# Shaping a minibinder against indolepyruvate ferredoxin oxidoreductase

An exposed strand beside glycine-rich loops poses a mixed chemical problem. Backbone groups need hydrogen-bond partners when water is displaced, nonpolar side chains need cover, and nearby charges must be accommodated. Here that surface belongs to indolepyruvate ferredoxin oxidoreductase from Eubacteriales, and the binder is a 63-residue miniprotein. All structures and binding outcomes below are predictions, with no affinity measurements behind them.

The target, possibly a single domain of the enzyme: MKFDILIAGVGGQGTVLASRLLAASAIEAGYFVRTSETIGMAQRGGCVVSHVRIGDEILSPVIPYGAADLLIGFEPAEAARNIARLSPEGKCVVNTRIIKPVTASLNTLSYEVEPILEYINKNSSNKIMVDGYALAEKSGSVKALNTVLLGVTAAAGFLPFSKEDILNAISENVSSKYIELNKKAFNIGVEFV

The starting binder: MKRYVIRILDDDPEYIAKIRERLREILGDYVDEIVDLKPGYEIIIDVDEEDGTITVTYRPLNQ

Backbone model:
Amino acid sequence: MKFDILIAGVGGQGTVLASRLLAASAIEAGYFVRTSETIGMAQRGGCVVSHVRIGDEILSPVIPYGAADLLIGFEPAEAARNIARLSPEGKCVVNTRIIKPVTASLNTLSYEVEPILEYINKNSSNKIMVDGYALAEKSGSVKALNTVLLGVTAAAGFLPFSKEDILNAISENVSSKYIELNKKAFNIGVEFV
Amino acid sequence: MKRYVIRILDDDPEYIAKIRERLREILGDYVDEIVDLKPGYEIIIDVDEEDGTITVTYRPLNQ
């Protein structure tokens, strides 16, 4: 079995923890896994793209162009920028709400999300679009966007391993102080589907 | 393109703190998103100044 996951977002959204949880879930399910992060050199808030490659044997840490099975878009513009990396049969889960970067002065330099979502919709056949921050707020913290989106993805049946595999990965890889928050966020994402 | 290879050989807290600060010199604030620095892996960092990107790969030391 081979399964390639792209996670596209910006710094501070928790994309790295999401890739770690997916990798841990795949290892527990008996697969080899390789992860890599590609980061823009721009200051805080720059692009972060995670490559999670799952399979019986992995030779390359980076997913070949057009070969991804799944895209999880933490940030709408980054999802759009990376959607051409999906295979023709690829699936995606896209967070639809923009939160402006923590860096100063960006409230006057924003993009309109609706054309970006329309572009994603036209260029993907299997997708879920969700206001992931609204669900994260419901769980108790906007910082839990990452596990909310994993919950949506798992409940959609887009992963080669179970919801229980991810819940176990949370228990084993998140600090004890935050395990219950992340499990709650994950389950709220599951319930959205 | 520049390549850095950082191997984590010990779990002593002072050693880990030094590794994290060395990584910060290369990765900036991204280092704060790394959730686990422990023995058993090497971190390979490729800096492409022409492309304006950094690629961080996590590789088990025994593979």
């Amino acid at each position: 079995m081979k399964f390639d996951i792209l996670i596209a977002g910006v710094g501070g959204q928790g994309t790295v923890l999401a890739s770690r949880l997916l990798a841990a879930s795949a290892i527990e399910a008996g697969y080899f896994v390789r992860t890599s992060e590609t980061i823009g050199m721009a200051q805080r808030g720059g692009c972060v793209v995670s490559h999670v490659r799952i399979g019986d044997e992995i030779l390359s840490p980076v997913i070949p162009y057009g070969a991804a099975d799944l895209l999880i878009g933490f940030e709408p513009a980054e999802a759009a920028r990376n959607i051409a990396r999906l295979s023709p049969e690829g699936k995606c889960v896209v967070n639809t709400r923009i939160i402006k970067p923590v860096t100063a002065s960006l409230n006057t330099l924003s993009y309109e999300v609706e054309p970006i979502l329309e572009y994603i919709n036209k260029n993907s056949s299997n997708k879920i679009m969700v206001d992931g921050y609204a669900l994260a707020e419901k769980s108790g913290s906007v910082k839990a966007l990452n596990t909310v989106l994993l919950g949506v993805t798992a409940a959609a049946g887009f992963l080669p391993f179970s919801k229980e595999d991810i819940l176990n990965a949370i228990s084993e890889n998140v600090s004890s102080k935050y395990i219950e928050l992340n499990k709650k966020a994950f389950n709220i994402g599951v319930e959205f589907v | 393109m520049k390549r850095y290879v950082i191997r984590i050989l010990d779990d002593d807290p002072e050693y880990i703190a030094k590794i994290r600060e060395r990584l910060r010199e290369i990765l900036g604030d991204y280092v704060d998103e790394i959730v686990d620095l422990k023995p058993g892996y090497e971190i390979i960092i490729d800096v492409d100044e022409e492309d304006g990107t950094i690629t961080v790969t996590y590789r088990p030391l025994n593979q």

Strand 3 of the binder pairs with the target backbone, joining binder G52, I54, V56 and Y58 to target M41, I39, E37 and T35, respectively. Binder helix 2 adds contacts through D29, Y30 and E33. Each candidate is made from, and compared with, the best design so far, called the parent sequence. Changes always refer to the binder.

## V35A and V56S

The V35A, V56S variant is predicted to bind about as well as the parent sequence, which is kept. Binder loop residue V35 rests against target L17 and R20, whereas alanine only grazes target V16 and R20. In strand 3, serine retains the bond to target E37, which uses only backbone atoms. New contacts, including a hydrogen bond from binder T55 to target T38, may offset the lost packing.

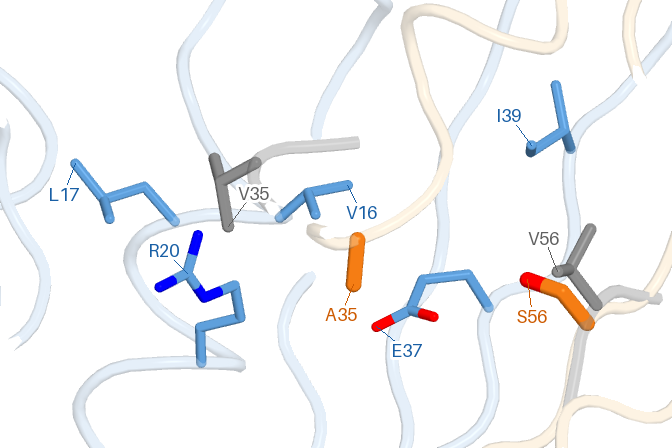
V35A and V56S near target L17, R20 and E37, with old side chains gray, new ones orange and target residues blue. The close-ups each come from a single predicted structure, whose polar contacts are dashed; only those that persist from model to model count as bonds in the text.

## Y30D, E49D and Y58V

This candidate underperforms the parent sequence in predicted binding and is dropped. Beforehand, binder Y30 covers target I39 and V48, loop residue E49 brushes target M41, and Y58 lies against target R20. No reliable pose emerges afterward. A short carboxylate may suit the nonpolar patch poorly, but the changes cannot be separated.

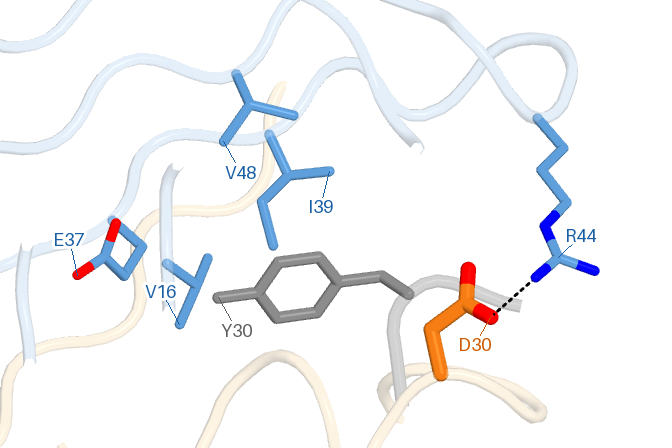
Y30D beside target V16, I39 and V48.

## D32Y and Y58A

The computed effect of D32Y with Y58A is strongly detrimental, so neither is kept. Binder D32, in helix 2, has no consistent target contact to lose, while alanine removes the ring lying against target R20. The candidate cannot be placed with confidence, and either change could be responsible.

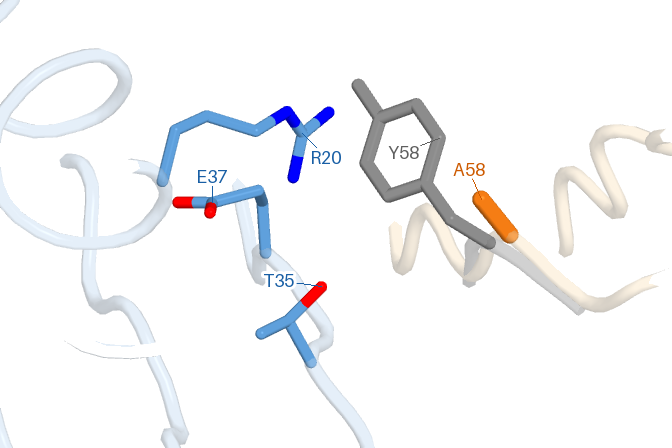
Y58A laid onto the earlier pose, near target R20, T35 and E37.

## D29Y and Y58F

These changes seem inconsequential for modelled binding, and the parent sequence stands. Binder position 29 trades a salt bridge with target R44 for packing against target Q43 and R44 and hydrogen bonds to the backbone of target Q43 through G45, perhaps an even exchange. Binder F58 preserves tyrosine's contacts with target R20 and T35.

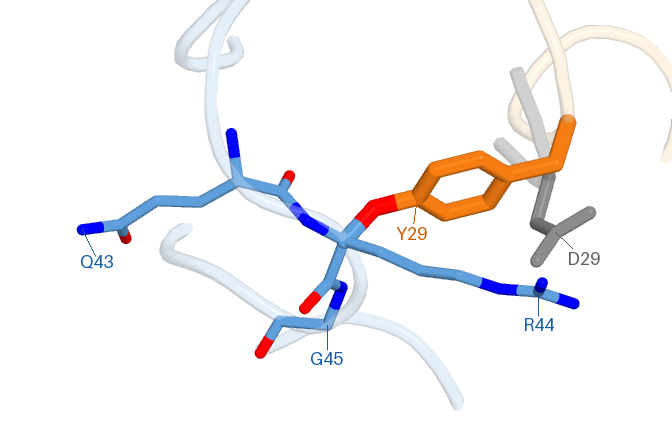
D29Y beside target Q43, R44 and G45.

## E33Y, D48Y and Y58N

These changes leave the binder's predicted hold about as it was and are not retained. Binder Y33 loses glutamate's hydrogen bond to the target G12 backbone, Y48 in strand 2 loses a faint contact with target M41, and N58 merely skims target T35. Gains between binder I54 and T55 and target I39 and T38 may compensate. A ring at position 58 appears dispensable.

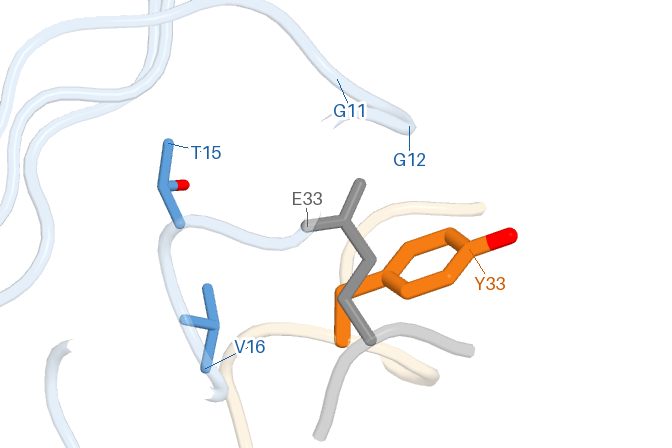
E33Y near target G11, G12 and V16.

## Y30E and D48Y

This variant is expected to be about as able to bind as the parent sequence, which stays. Binder E30 still touches target I39 and hydrogen-bonds to the target G40 backbone, while Y48 finds no lasting partner. The pose shifts, breaking the pairing of binder G52 with target M41 and creating a salt bridge from binder K38 to target E28. Similar outcomes can conceal different interfaces.

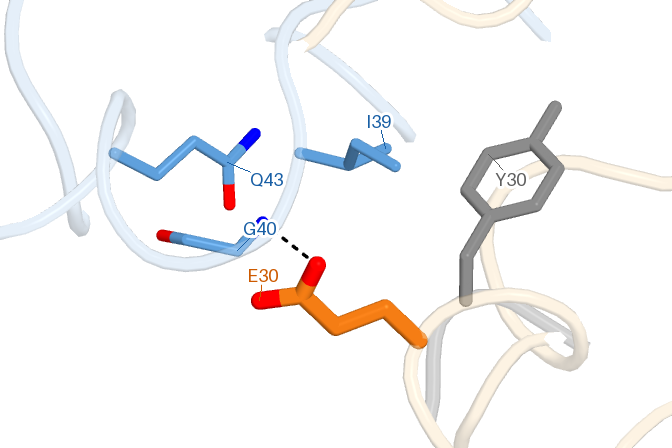
Y30E near target I39, G40 and Q43, with the old binder laid onto the new pose.

## V47Y, T55Y and T57L

Carrying these changes, the binder falls short of the parent sequence in computed binding and is set aside. Originally, binder V47 in strand 2 meets target M41, T55 grazes target E37 and T38, and T57 meets target P61. Larger side chains might crowd the paired strands, though the new pose is too uncertain to tell.

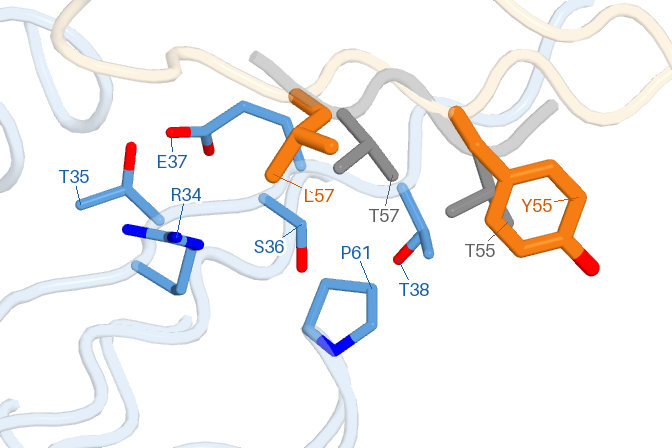
T55Y and T57L near target S36, E37, T38 and P61.

## D29M, Y30H and T55Y

The predicted effect of these changes is detrimental, and they are discarded. Methionine cannot reproduce the salt bridge to target R44, and histidine offers target I39 and V48 a smaller, more polar ring. T55Y recurs from the previous candidate, but without a dependable pose or an isolated change, the cause remains open.

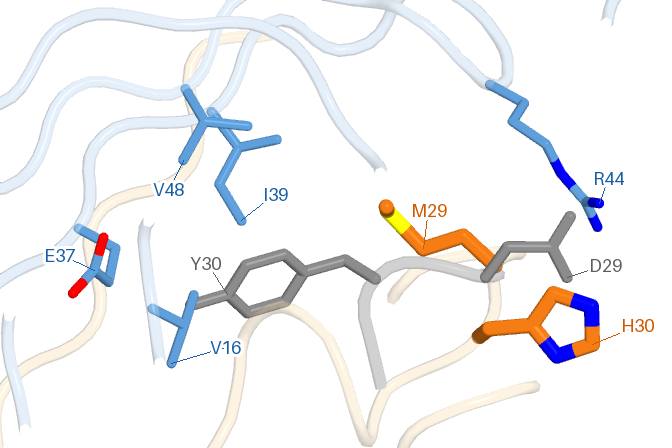
D29M and Y30H laid onto the earlier pose, near target I39, R44 and V48.

## Y30F, G52K and Y58D

These changes appear highly favorable to predicted binding, and this candidate becomes the parent sequence. Binder F30 keeps target I39 and V48 covered and also reaches target G11 and G46, suggesting a closer fit without the hydroxyl. Binder K52 retains the backbone bond to target M41 and adds packing against it, plausibly through lysine's long hydrocarbon stem. Binder D58 gives up its contacts with target R20 and T35, while I54 gains packing with target I39 and T55 bonds to target T38. The credit belongs to the combination.

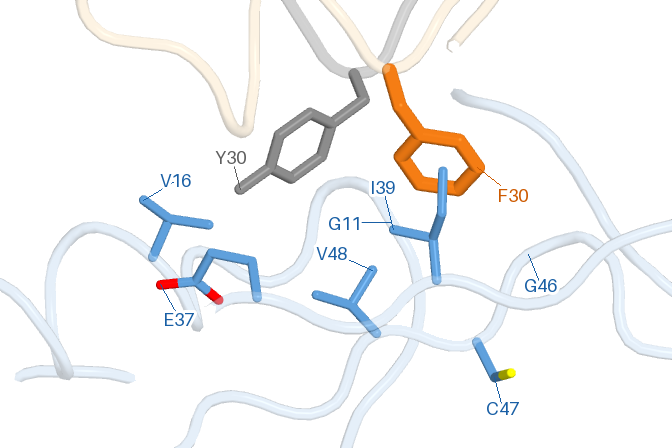
Y30F among target G11, I39, G46 and V48.

## L9I, K52G and D58F

These changes loosen the modelled hold and are not kept. Binder loop position 9 makes no steady contact either way. Binder F58 restores contacts with target R20 and T35, but G52 loses the packing against target M41, and I34 loses touch with target E37 and I39. Those losses may outweigh what is recovered at the strand's end.

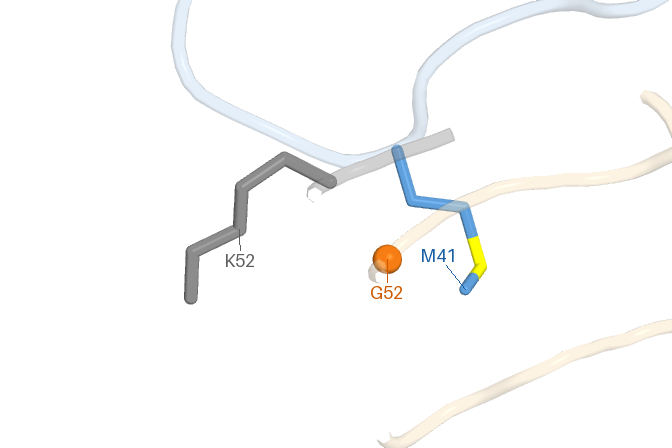
K52G beside target M41.

## L27D and E33A

This variant is predicted to be much less able to bind and is dropped. Binder L27, in helix 1, lightly touches target I39, and aspartate puts a charge in its place. Alanine removes the side chain that meets target G11 and bonds to the target G12 backbone. No trustworthy pose results. Since an earlier candidate tolerates losing that bond, its loss alone may not explain the decline.

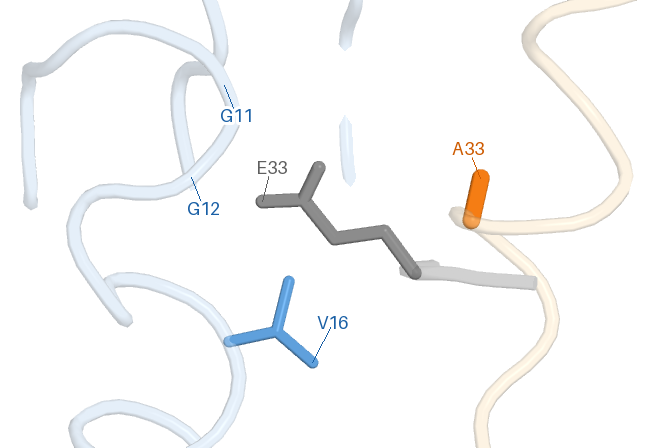
E33A laid onto the earlier pose, near target G11, G12 and V16.

## P39G and T53K

This candidate falls far below the parent sequence in predicted binding and is discarded. Binder K53 contacts target T38 as threonine does, but brings a positive charge close to target R85, so repulsion is plausible. Binder position 39 has no steady target contact in either form, although replacing proline with glycine could loosen its loop.

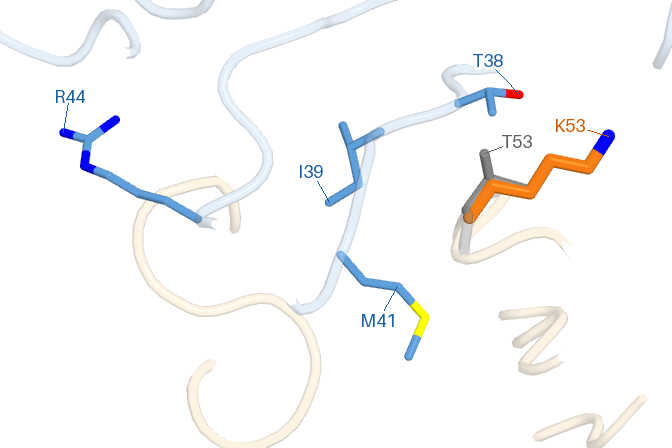
T53K near target T38, M41 and R44.

## F30W, I34V and T57L

The computed effect of these changes is roughly neutral, so the parent sequence remains. Binder W30 keeps phenylalanine's contacts, reaches target R44 and bonds to the target A42 backbone. Binder L57 touches target S36 as well as P61, while the shorter V34 in helix 2 loses target I39. Added contacts need not bring a net gain.

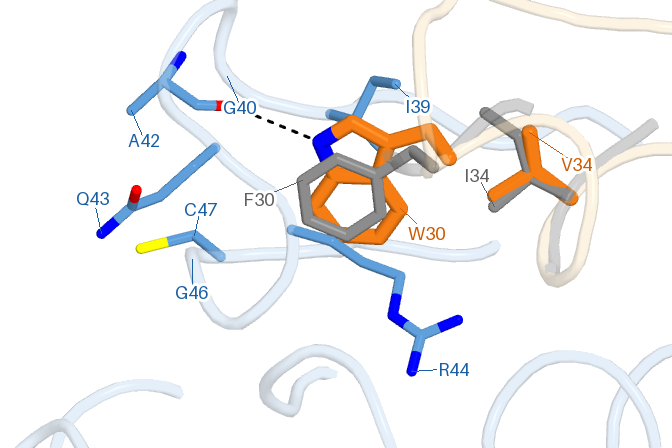
F30W and I34V near target I39, A42, R44 and G46.

## I16L and V56Y

These changes seem favorable to modelled binding, and both enter the parent sequence. Binder position 16, in helix 1, has no steady target contact before or after, and Y56 keeps valine's backbone bond to target E37, so their own contacts do not explain the gain. The benefit may be indirect: binder T57 now hydrogen-bonds to target R34 and the target T35 backbone, and the binder I34 backbone bonds to target R20.

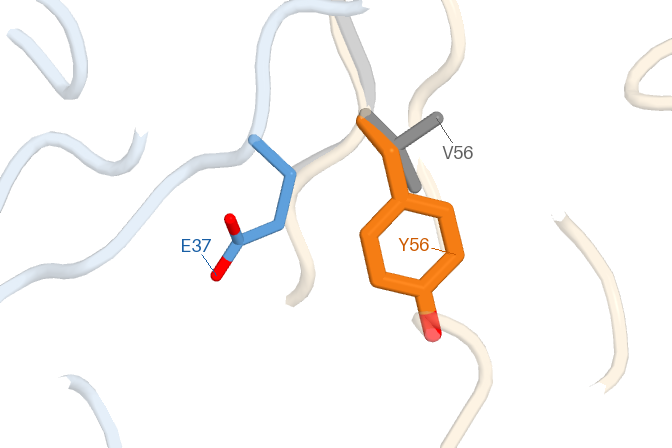
V56Y beside target E37.

## I44Y, D58E and R59L

These changes leave the predicted hold looser and are not adopted. Binder L59 replaces a like-charge approach to target R34 with packing, which looks helpful. However, binder Y44 in strand 2 loses a faint contact with that arginine, E58 loses a backbone hydrogen bond to it, and T57 loses its bonds to target R34 and T35. This polar network may matter more than relieving the repulsion.

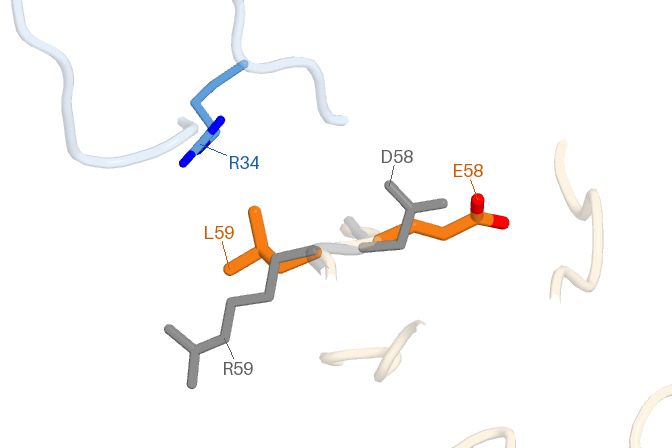
D58E and R59L beside target R34.

## What this target asks of a binder

The best design carries I16L, Y30F, G52K, V56Y and Y58D. It has a confidently modelled interface and is predicted to bind far better than the start.

Its sequence: MKRYVIRILDDDPEYLAKIRERLREILGDFVDEIVDLKPGYEIIIDVDEEDKTITYTDRPLNQ

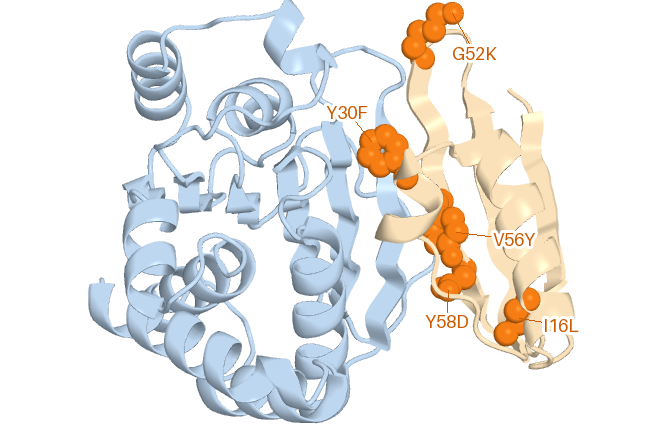
The final complex, with the target pale blue, the binder pale orange and side chains that differ from the start as orange spheres.

The predictions favor a binder strand paired with target M41, I39 and E37 through positions 52, 54 and 56. Lysine at 52 and isoleucine at 54 supply hydrocarbon against target M41, tyrosine at 56 does well alongside L16, and threonines at 55 and 57 supply hydrogen bonds. Position 58 needs no ring, and aspartate fits the network around target R34.

In binder helix 2, they favor a nonpolar aromatic at 30 over target I39 and V48, with phenylalanine sufficient and tryptophan tolerated. Binder E33 supports it at the target G12 backbone, as does I34 against target E37.

They caution against positive charge at binder position 53, aspartate or histidine at 30, tyrosine at 55, and the pairs L27D with E33A and D32Y with Y58A. Because every candidate combines changes, each preference for an individual residue remains an inference.